Designing a minibinder against UPF0102 protein Syn7502_00122

How does a small protein cover a surface that is greasy in the middle and charged at one end? That is the problem posed by this site on UPF0102 protein Syn7502_00122, from Cyanophyceae. A target helix presents a cluster of lysines, then a largely hydrophobic stretch beside nonpolar strand residues, and leads into a polar loop. The complexes described here are models, and every binding outcome is a prediction drawn from them, not a measurement.

The target sequence is: MVTAKIRGNQGENLVVQLLKAQGWEILATQWYCPCGELDIVACDRHRLIFVEVKTRSLGNWDEDGALAITKSKQKKLYISALEFLGQYPHLSNLDCRFDVALVNIDKSGIYQLYNYIESAFSAEES

The starting binder is: SEEEARELDKLYSEEELDEIEKESEKVLEEAEEIIKKVEKLKNVNVKFLKNILKFFKDDRDEDARVEHFQLAVGLKEALIRLLEAIIKANQ

Predicted structure:
Amino acid sequence: MVTAKIRGNQGENLVVQLLKAQGWEILATQWYCPCGELDIVACDRHRLIFVEVKTRSLGNWDEDGALAITKSKQKKLYISALEFLGQYPHLSNLDCRFDVALVNIDKSGIYQLYNYIESAFSAEES
Amino acid sequence: SEEEARELDKLYSEEELDEIEKESEKVLEEAEEIIKKVEKLKNVNVKFLKNILKFFKDDRDEDARVEHFQLAVGLKEALIRLLEAIIKANQ
């Protein structure tokens, strides 16, 4: 039986491979600090992205409620991102954003990207 | 009983306040260490910091509507002022 932690790790691995295929450089996965954790940190020449991965087995995604990042989680993600920038100062000038990747496990057990939401925390980015 | 119901209501309220205080303390400690590291950086991207600032201002304003969260408001104001200082230093 596959646990939620194993499903989450496999979903993150899928997203890492998709980002690499699109030319992103992966800087960290499951990056830990006292206040929280960043699932994936990636960059290109101009941008630094923090990607939160949500993975579901079986069925369809719920409406916006299942996609929502709670305010408490968003707070921890922002502080973790600031900590990352403090530890890696050469990245501080990059254009930073948070993205959300939604991963589905189909009936055959295959992990697939269901949706990718750029700039999930900002209305200015689309 | 009424006393058991009152104790349960009190426990929920006290647990909420305790969690907010612990989270607020972690935020302040992280902010102070982050400020020391980031103040010395050149070309810090202010657009990202402004988005974070807006989030914390909105979060503080929501807490300010609730009397039990006044400690959280004060601690978040400290973080807001630290973020404003970084932004000013990088504009």
């Amino acid at each position: 039986m596959v646990t939620a932690k194993i499903r989450g790790n496999q979903g993150e691995n899928l997203v890492v491979q998709l980002l690499k295929a699109q030319g992103w450089e992966i800087l960290a996965t499951q990056w830990y600090c006292p206040c929280g954790e960043l699932d994936i940190v990636a960059c290109d020449r101009h941008r630094l992205i923090f990607v939160e991965v949500k993975t579901r087995s079986l069925g369809n995604w719920d409406e916006d409620g299942a996609l929502a990042i709670t305010k408490s989680k968003q707070k921890k993600l922002y502080i973790s991102a600031l900590e990352f920038l403090g530890q890696y100062p050469h990245l501080s000038n990059l254009d930073c954003r948070f993205d959300v990747a939604l991963v589905n496990i189909d009936k055959s057990g295959i992990y697939q990207l269901y949706n990718y939401i750029e700039s999930a925390f900002s209305a200015e980015e689309s | 009983s009424e006393e058991e119901a009152r104790e349960l209501d009190k426990l929920y309220s006290e647990e909420e306040l305790d969690e907010i205080e612990k989270e607020s303390e972690k935020v302040l400690e992280e902010a102070e260490e982050i400020i020391k590291k980031v103040e010395k950086l050149k070309n810090v991207n202010v657009k990202f910091l402004k988005n974070i600032l807006k989030f914390f201002k909105d979060d503080r304003d929501e807490d300010a509507r609730v009397e039990h969260f006044q400690l959280a408001v004060g601690l978040k104001e400290a973080l807001i002022r630290l973020l404003e200082a970084i932004i000013k230093a990088n504009q």

At the start, the binder's third helix lays F48, I52, F55 and F56 against the target, while its second helix contributes V27, E30, I34 and K37. In the binder's loops, N45 makes a backbone hydrogen bond with target S92, and D59 and E62 face the lysines. Each variant is built on the best design so far and compared with it.

What happens when binder D59, which forms salt bridges with target K71 and K75, loses its charge through D59N? Computed binding goes down, and the starting design stays. The asparagine hydrogen-bonds to K71, and binder D63 picks up a salt bridge with K75. In this pose, those contacts apparently fail to repay what is lost.

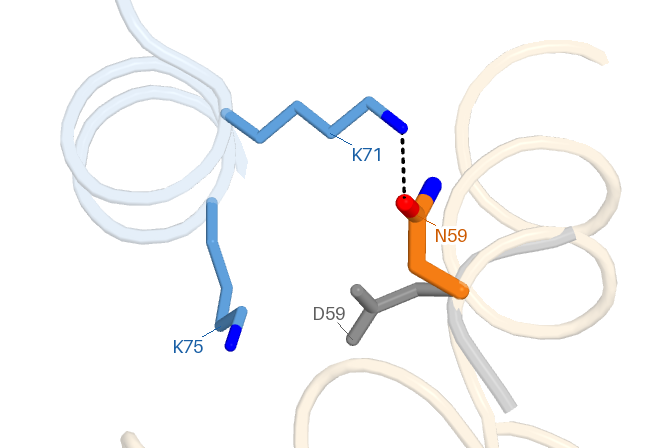
Binder D59N beside target K71 and K75, with the old side chain gray, the new one orange and target residues blue. Only one of the repeated predictions is pictured each time, with dashes for its possible hydrogen bonds; some don't hold up in repeat predictions, and the text doesn't count them.

What if the same salt-bridging aspartate becomes leucine, D59L, together with K42E at a binder loop position with no stable target contact? Computed binding goes up, and both substitutions are carried forward. L59 rests against target K71 and K75, E42 stays free, and binder E23 gains a salt bridge with target K76. Lysine has a long hydrocarbon stem that leucine can cover, which may help, although neither substitution is tested alone.

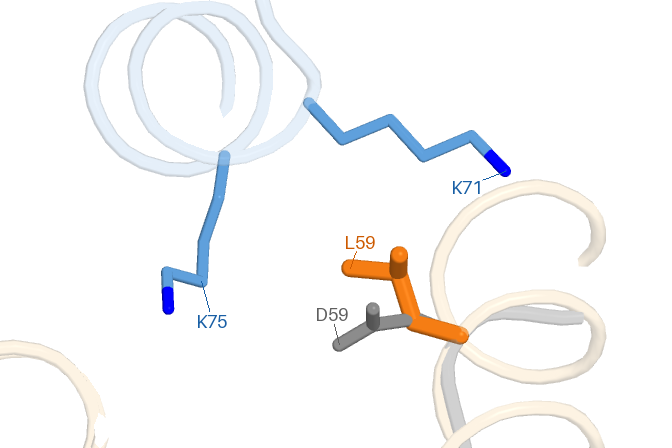
Binder D59L with target K71 and K75.

Does E2D, which shortens a side chain in the binder's first helix with no lasting target contact, make a difference? Computed binding holds about level, and the substitution is dropped. D2 also makes no contact and keeps the charge, so the target probably sees little change.

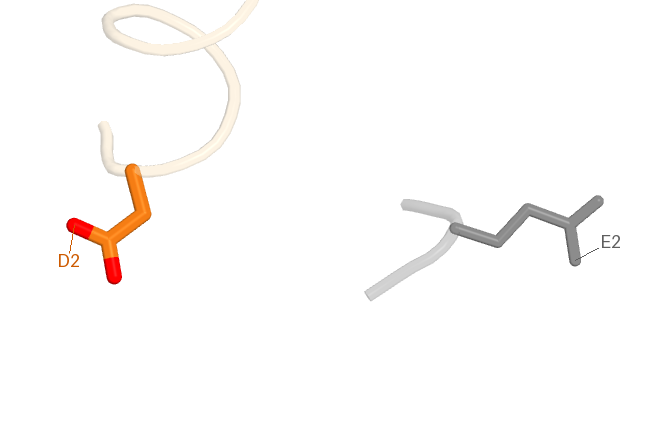
Binder E2D, with the old binder overlaid on the new pose and no target residue near enough to draw.

Binder E23 now pairs with target K76, so how does E23W fare? Computed binding goes down, and the glutamate stays. The tryptophan lies against K76, while binder F48 loses touch with target F50. A ring on this lysine seems a poor exchange for the charge pair.

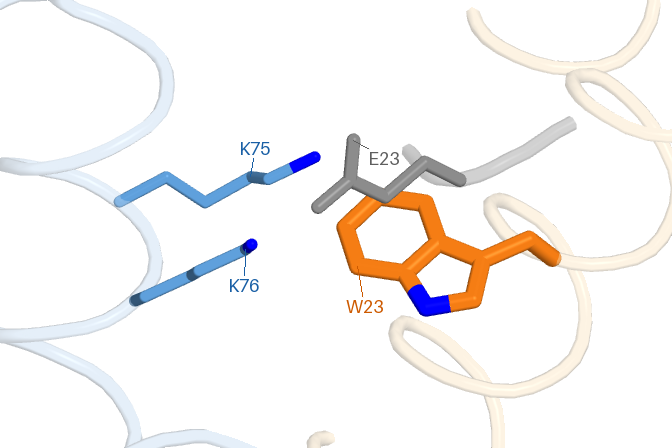
Binder E23W with target K75 and K76.

Binder F48 sits among target F50, Y78, A81, L85, C96 and F98. What does F48I do there? Computed binding goes down sharply, so F48 is retained. Of those partners, isoleucine reaches only L85 and F98, and the binder shifts. The likely reason is that a shorter, branched side chain cannot fill the pocket as the flat ring does, even though both are hydrophobic.

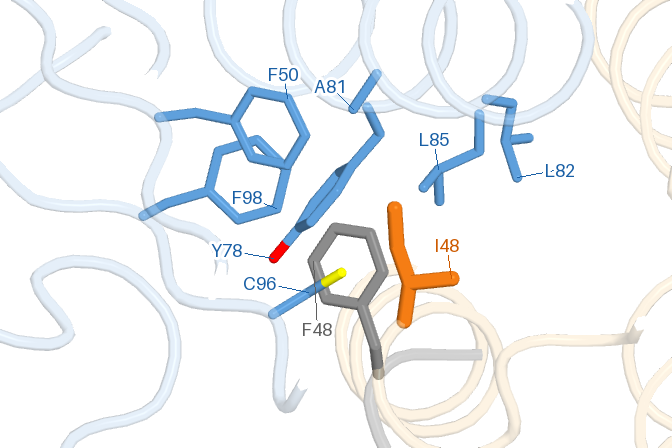
Binder F48I among target F50, Y78, A81, L82, L85, C96 and F98.

What comes of N90R, near the end of the binder's fourth helix, where the asparagine has no regular target partner? Computed binding goes up, making this the best design so far. R90 finds no partner either, but the pose moves: binder E30 forms a salt bridge with target K75, and binder E23 lets go of target K76. The same exchange accompanies F48I, so these contacts do not explain the gain.

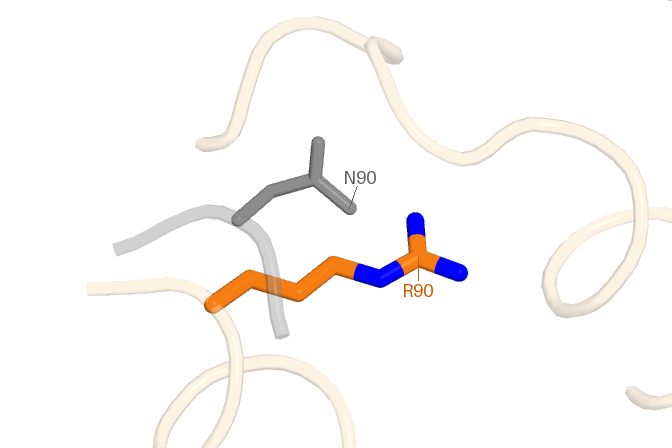
Binder N90R, with no target residue close enough to show.

How does the design respond to R60Y, at a binder loop residue that does not engage the target? Computed binding goes down, and R60 stays. The tyrosine makes no stable contact. Among scattered changes, binder F56 comes away from target K75, so the effect may be indirect.

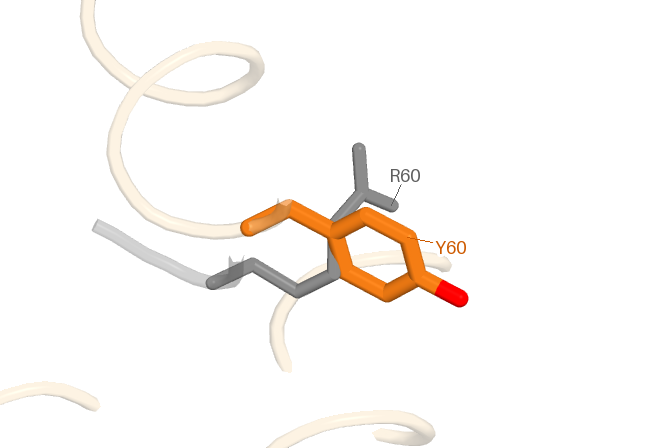
Binder R60Y, with no target residue within drawing range.

Suppose E2D, still away from the interface, is combined with V38F, where the valine in the binder's second helix touches target L82. What follows? Computed binding goes down a long way, and neither is kept. Neither new residue holds a target contact, and binder E30, E33 and I34 all leave target I79. The earlier neutral result for E2D casts suspicion on V38F, though this pair cannot settle the matter.

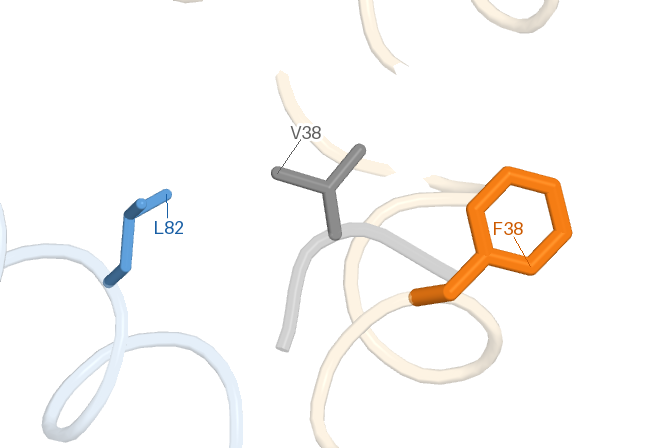
Binder V38F with target L82.

Binder E62 only grazes target K71 at this stage. What does reversing its charge with E62K do? Computed binding goes down, and the variant is set aside. K62 has no steady contact with the target. Charges act at a distance, so a positive residue near the target's lysines is plausibly less welcome than a negative one.

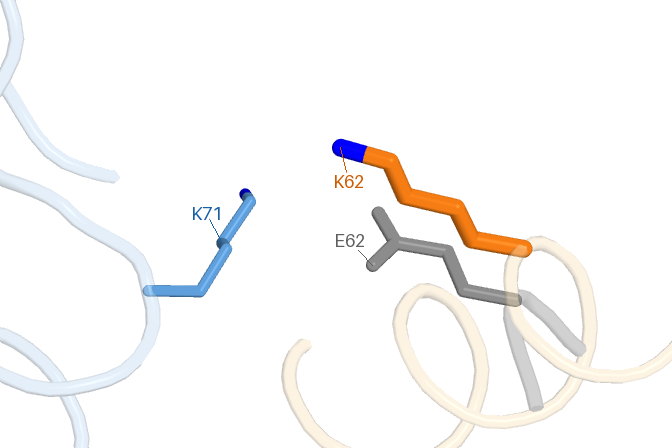
Binder E62K with target K71.

And what of V38F alone, replacing the binder valine that leans on target L82? Computed binding goes down steeply, showing that this substitution is harmful by itself, and V38 remains. This time the ring touches target L82 and L85, but the binder moves and its E30 loses the salt bridge to target K75. In both variants, the extra bulk seems to disturb how the second helix sits.

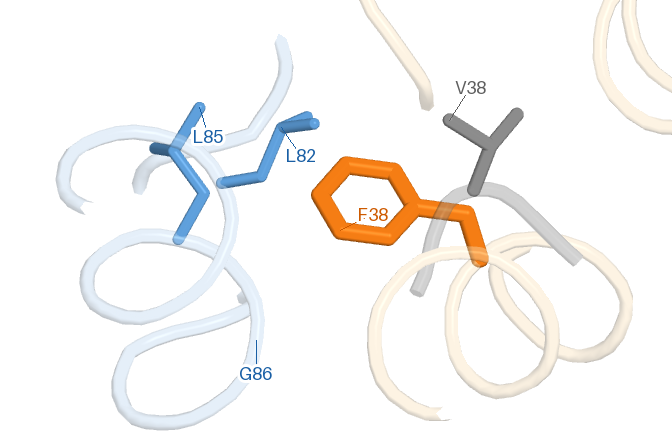
Binder V38F with target L82, L85 and G86.

Binder L59 now rests on target K71 alone. What happens with L59N? Computed binding goes up by a large margin, and the substitution is carried forward. N59 keeps the K71 contact and adds a hydrogen bond involving backbone with target K75. The pose shifts: binder F48 gains target F50 and A81, binder F56 gains target I79, and binder K26 and E30 leave K75.

Asparagine at this position lowers computed binding in the starting design, but there it replaces a salt-bridging aspartate, and K42E and N90R are absent. Its value therefore seems to depend on the surrounding sequence and pose, and here it may let the aromatic residues seat more fully.

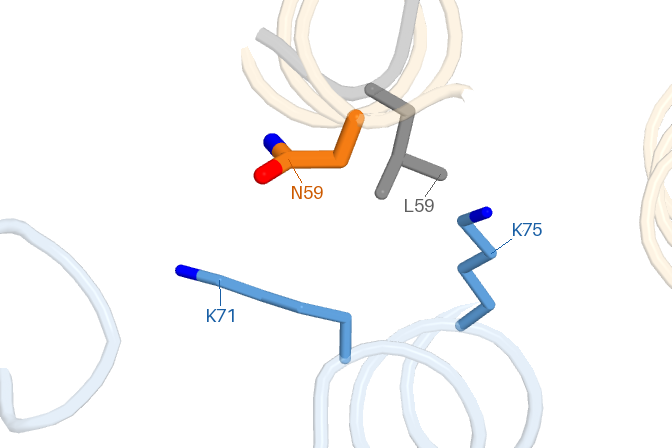
Binder L59N with target K71 and K75.

In the binder's fourth helix, I86 lies against target S92. How does the larger side chain of I86Y fare? Computed binding is essentially unchanged, so I86 stays. The tyrosine touches both P89 and S92 on the target, while binder A85 loses P89, which suggests a trade of contacts with little net benefit.

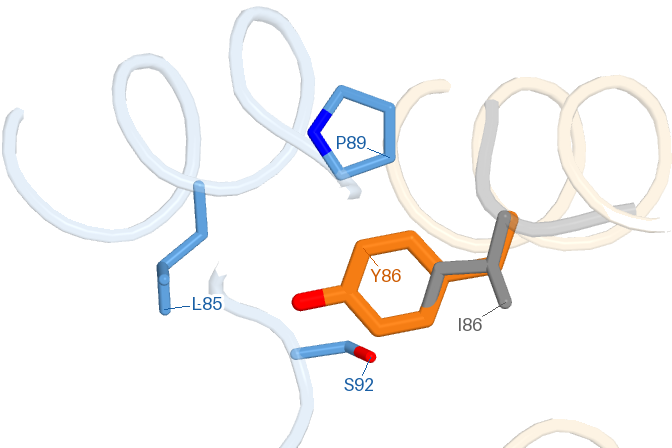
Binder I86Y with target L85, P89 and S92.

What about E84D and K88E together, at positions on that binder helix with no lasting target contact? Computed binding stays about where it was, and both are left behind. The new residues also remain off the target, probably too far away for their length or charge to matter.

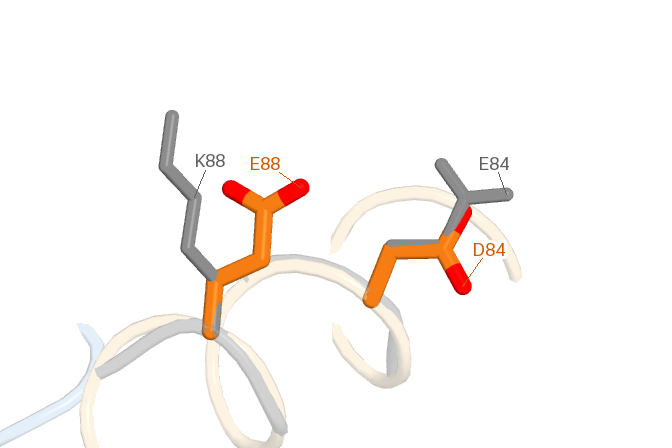
Binder E84D and K88E, with no target residue near enough to appear.

Binder N43 brushes target S92 and N93. What is the effect of removing its side chain with N43G? Computed binding hardly moves, and N43 is kept. Glycine brushes the same residues, suggesting that the asparagine side chain contributes little.

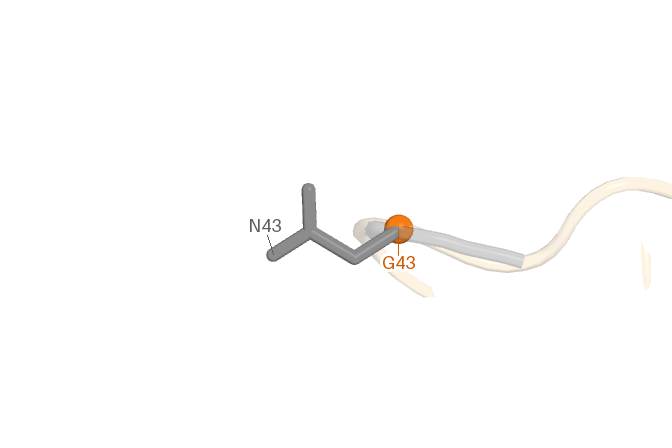
Binder N43G, with no target residue close enough to draw.

Binder L49 makes only glancing contact with target L82. What does L49F bring? There is no real change in computed binding, and leucine stays. The ring settles against target L82 and L85, but binder F48 loses those same partners. The neighbors may simply be competing for one patch of surface.

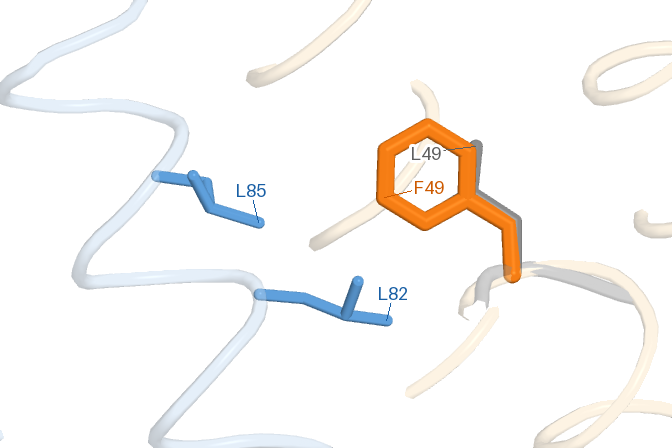
Binder L49F with target L82 and L85.

How does L49Y compare, starting from the same light touch on target L82? Computed binding again holds level, and the variant is not adopted. Y49 covers target L82 and L85 while binder F48 gives up L82, so this ring too appears to redistribute the packing.

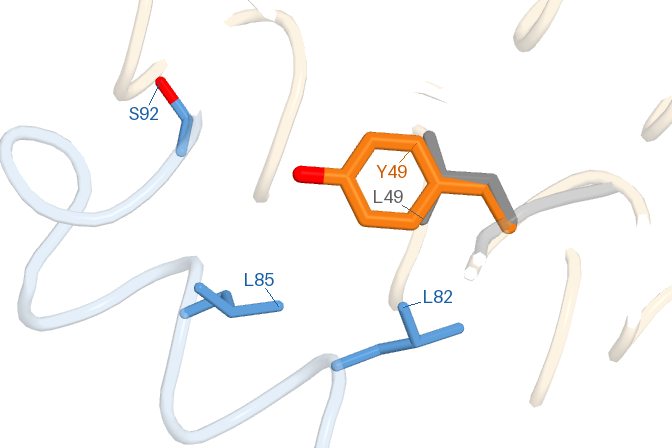
Binder L49Y with target L82, L85 and S92.

Does it matter if binder F69, which has no stable target contact, gains a hydroxyl through F69Y? Computed binding is much the same, and F69 remains. The tyrosine also stays clear of the target, presumably leaving the hydroxyl nothing to bond with across the interface.

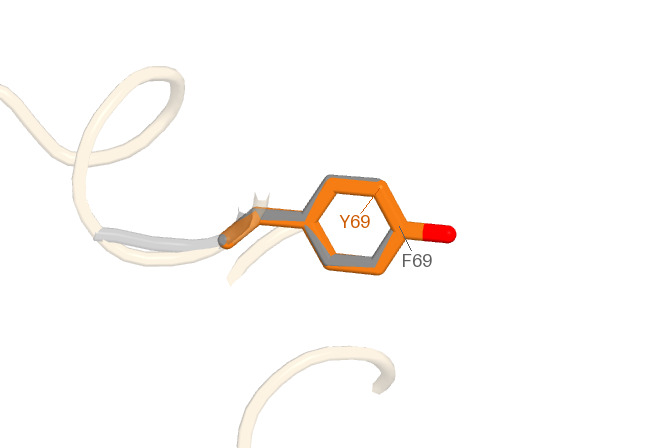
Binder F69Y, with no target residue near enough to show.

What results from pairing N43Y with N59Q, when binder N43 skims target S92 and N93, and binder N59 touches target K71 and hydrogen-bonds with K75? Computed binding goes down heavily, and both are discarded. Y43 makes a backbone hydrogen bond to S92, while Q59 keeps K71 but lacks the bond to K75. The pose shifts, taking binder F48 off target F50 and A81, and binder F56 off target I79. This undoes the contacts gained with L59N, so glutamine's extra length may be responsible, but N43Y cannot be excluded.

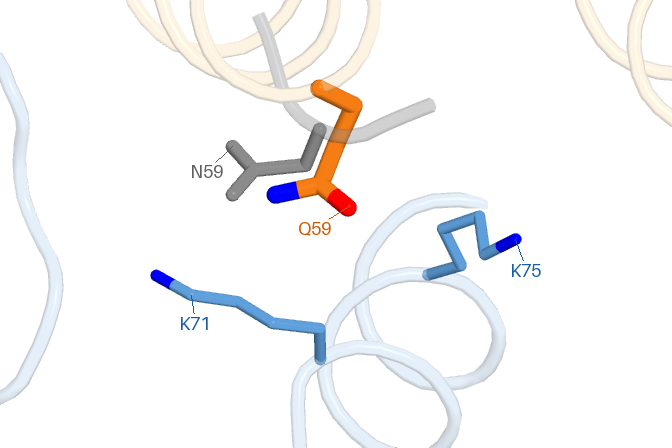
Binder N59Q with target K71 and K75.

The best design overall carries K42E, D59N (reached by way of leucine) and N90R. Its computed binding is far above that of the start, and its interface is predicted with confidence. Its sequence is: SEEEARELDKLYSEEELDEIEKESEKVLEEAEEIIKKVEKLENVNVKFLKNILKFFKDNRDEDARVEHFQLAVGLKEALIRLLEAIIKARQ

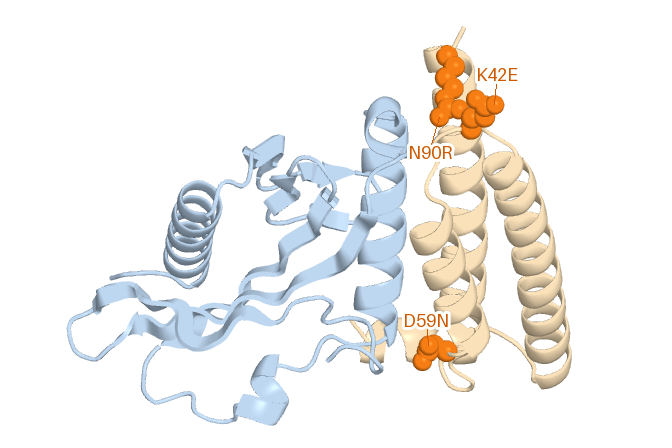
The whole final complex, with the target pale blue, the binder pale orange and side chains that differ from the start as orange spheres.

What, then, does this target want from a binder? The predictions favor a hydrophobic center built on phenylalanine at binder position 48, reaching into the pocket of target F50, Y78, A81, L82, L85, C96 and F98. Binder I52, F55 and F56 extend that packing along the target helix. In the final pose the binder's fourth helix takes over from the second, with L71, A78, L79, L82, A85, I86 and A89 providing a nonpolar face.

Around that center, the models favor well-placed polar groups. Binder N59 and H68 hydrogen-bond with target K75, binder E67 pairs with target K76, binder R81 pairs with target E83, and the backbone of binder N45 meets that of target S92. The preference for a short, neutral amide at 59 appears only in the later sequence background.

On the binder, the predictions argue against isoleucine at 48 and phenylalanine at 38 most strongly, along with N43Y and N59Q as a pair. They also disfavor lysine at 62, tryptophan at 23 and tyrosine at 60. Extra rings at 49 or 86 bring no predicted gain, so the priority is to keep the central phenylalanine fully seated and give the target's lysines suitable partners.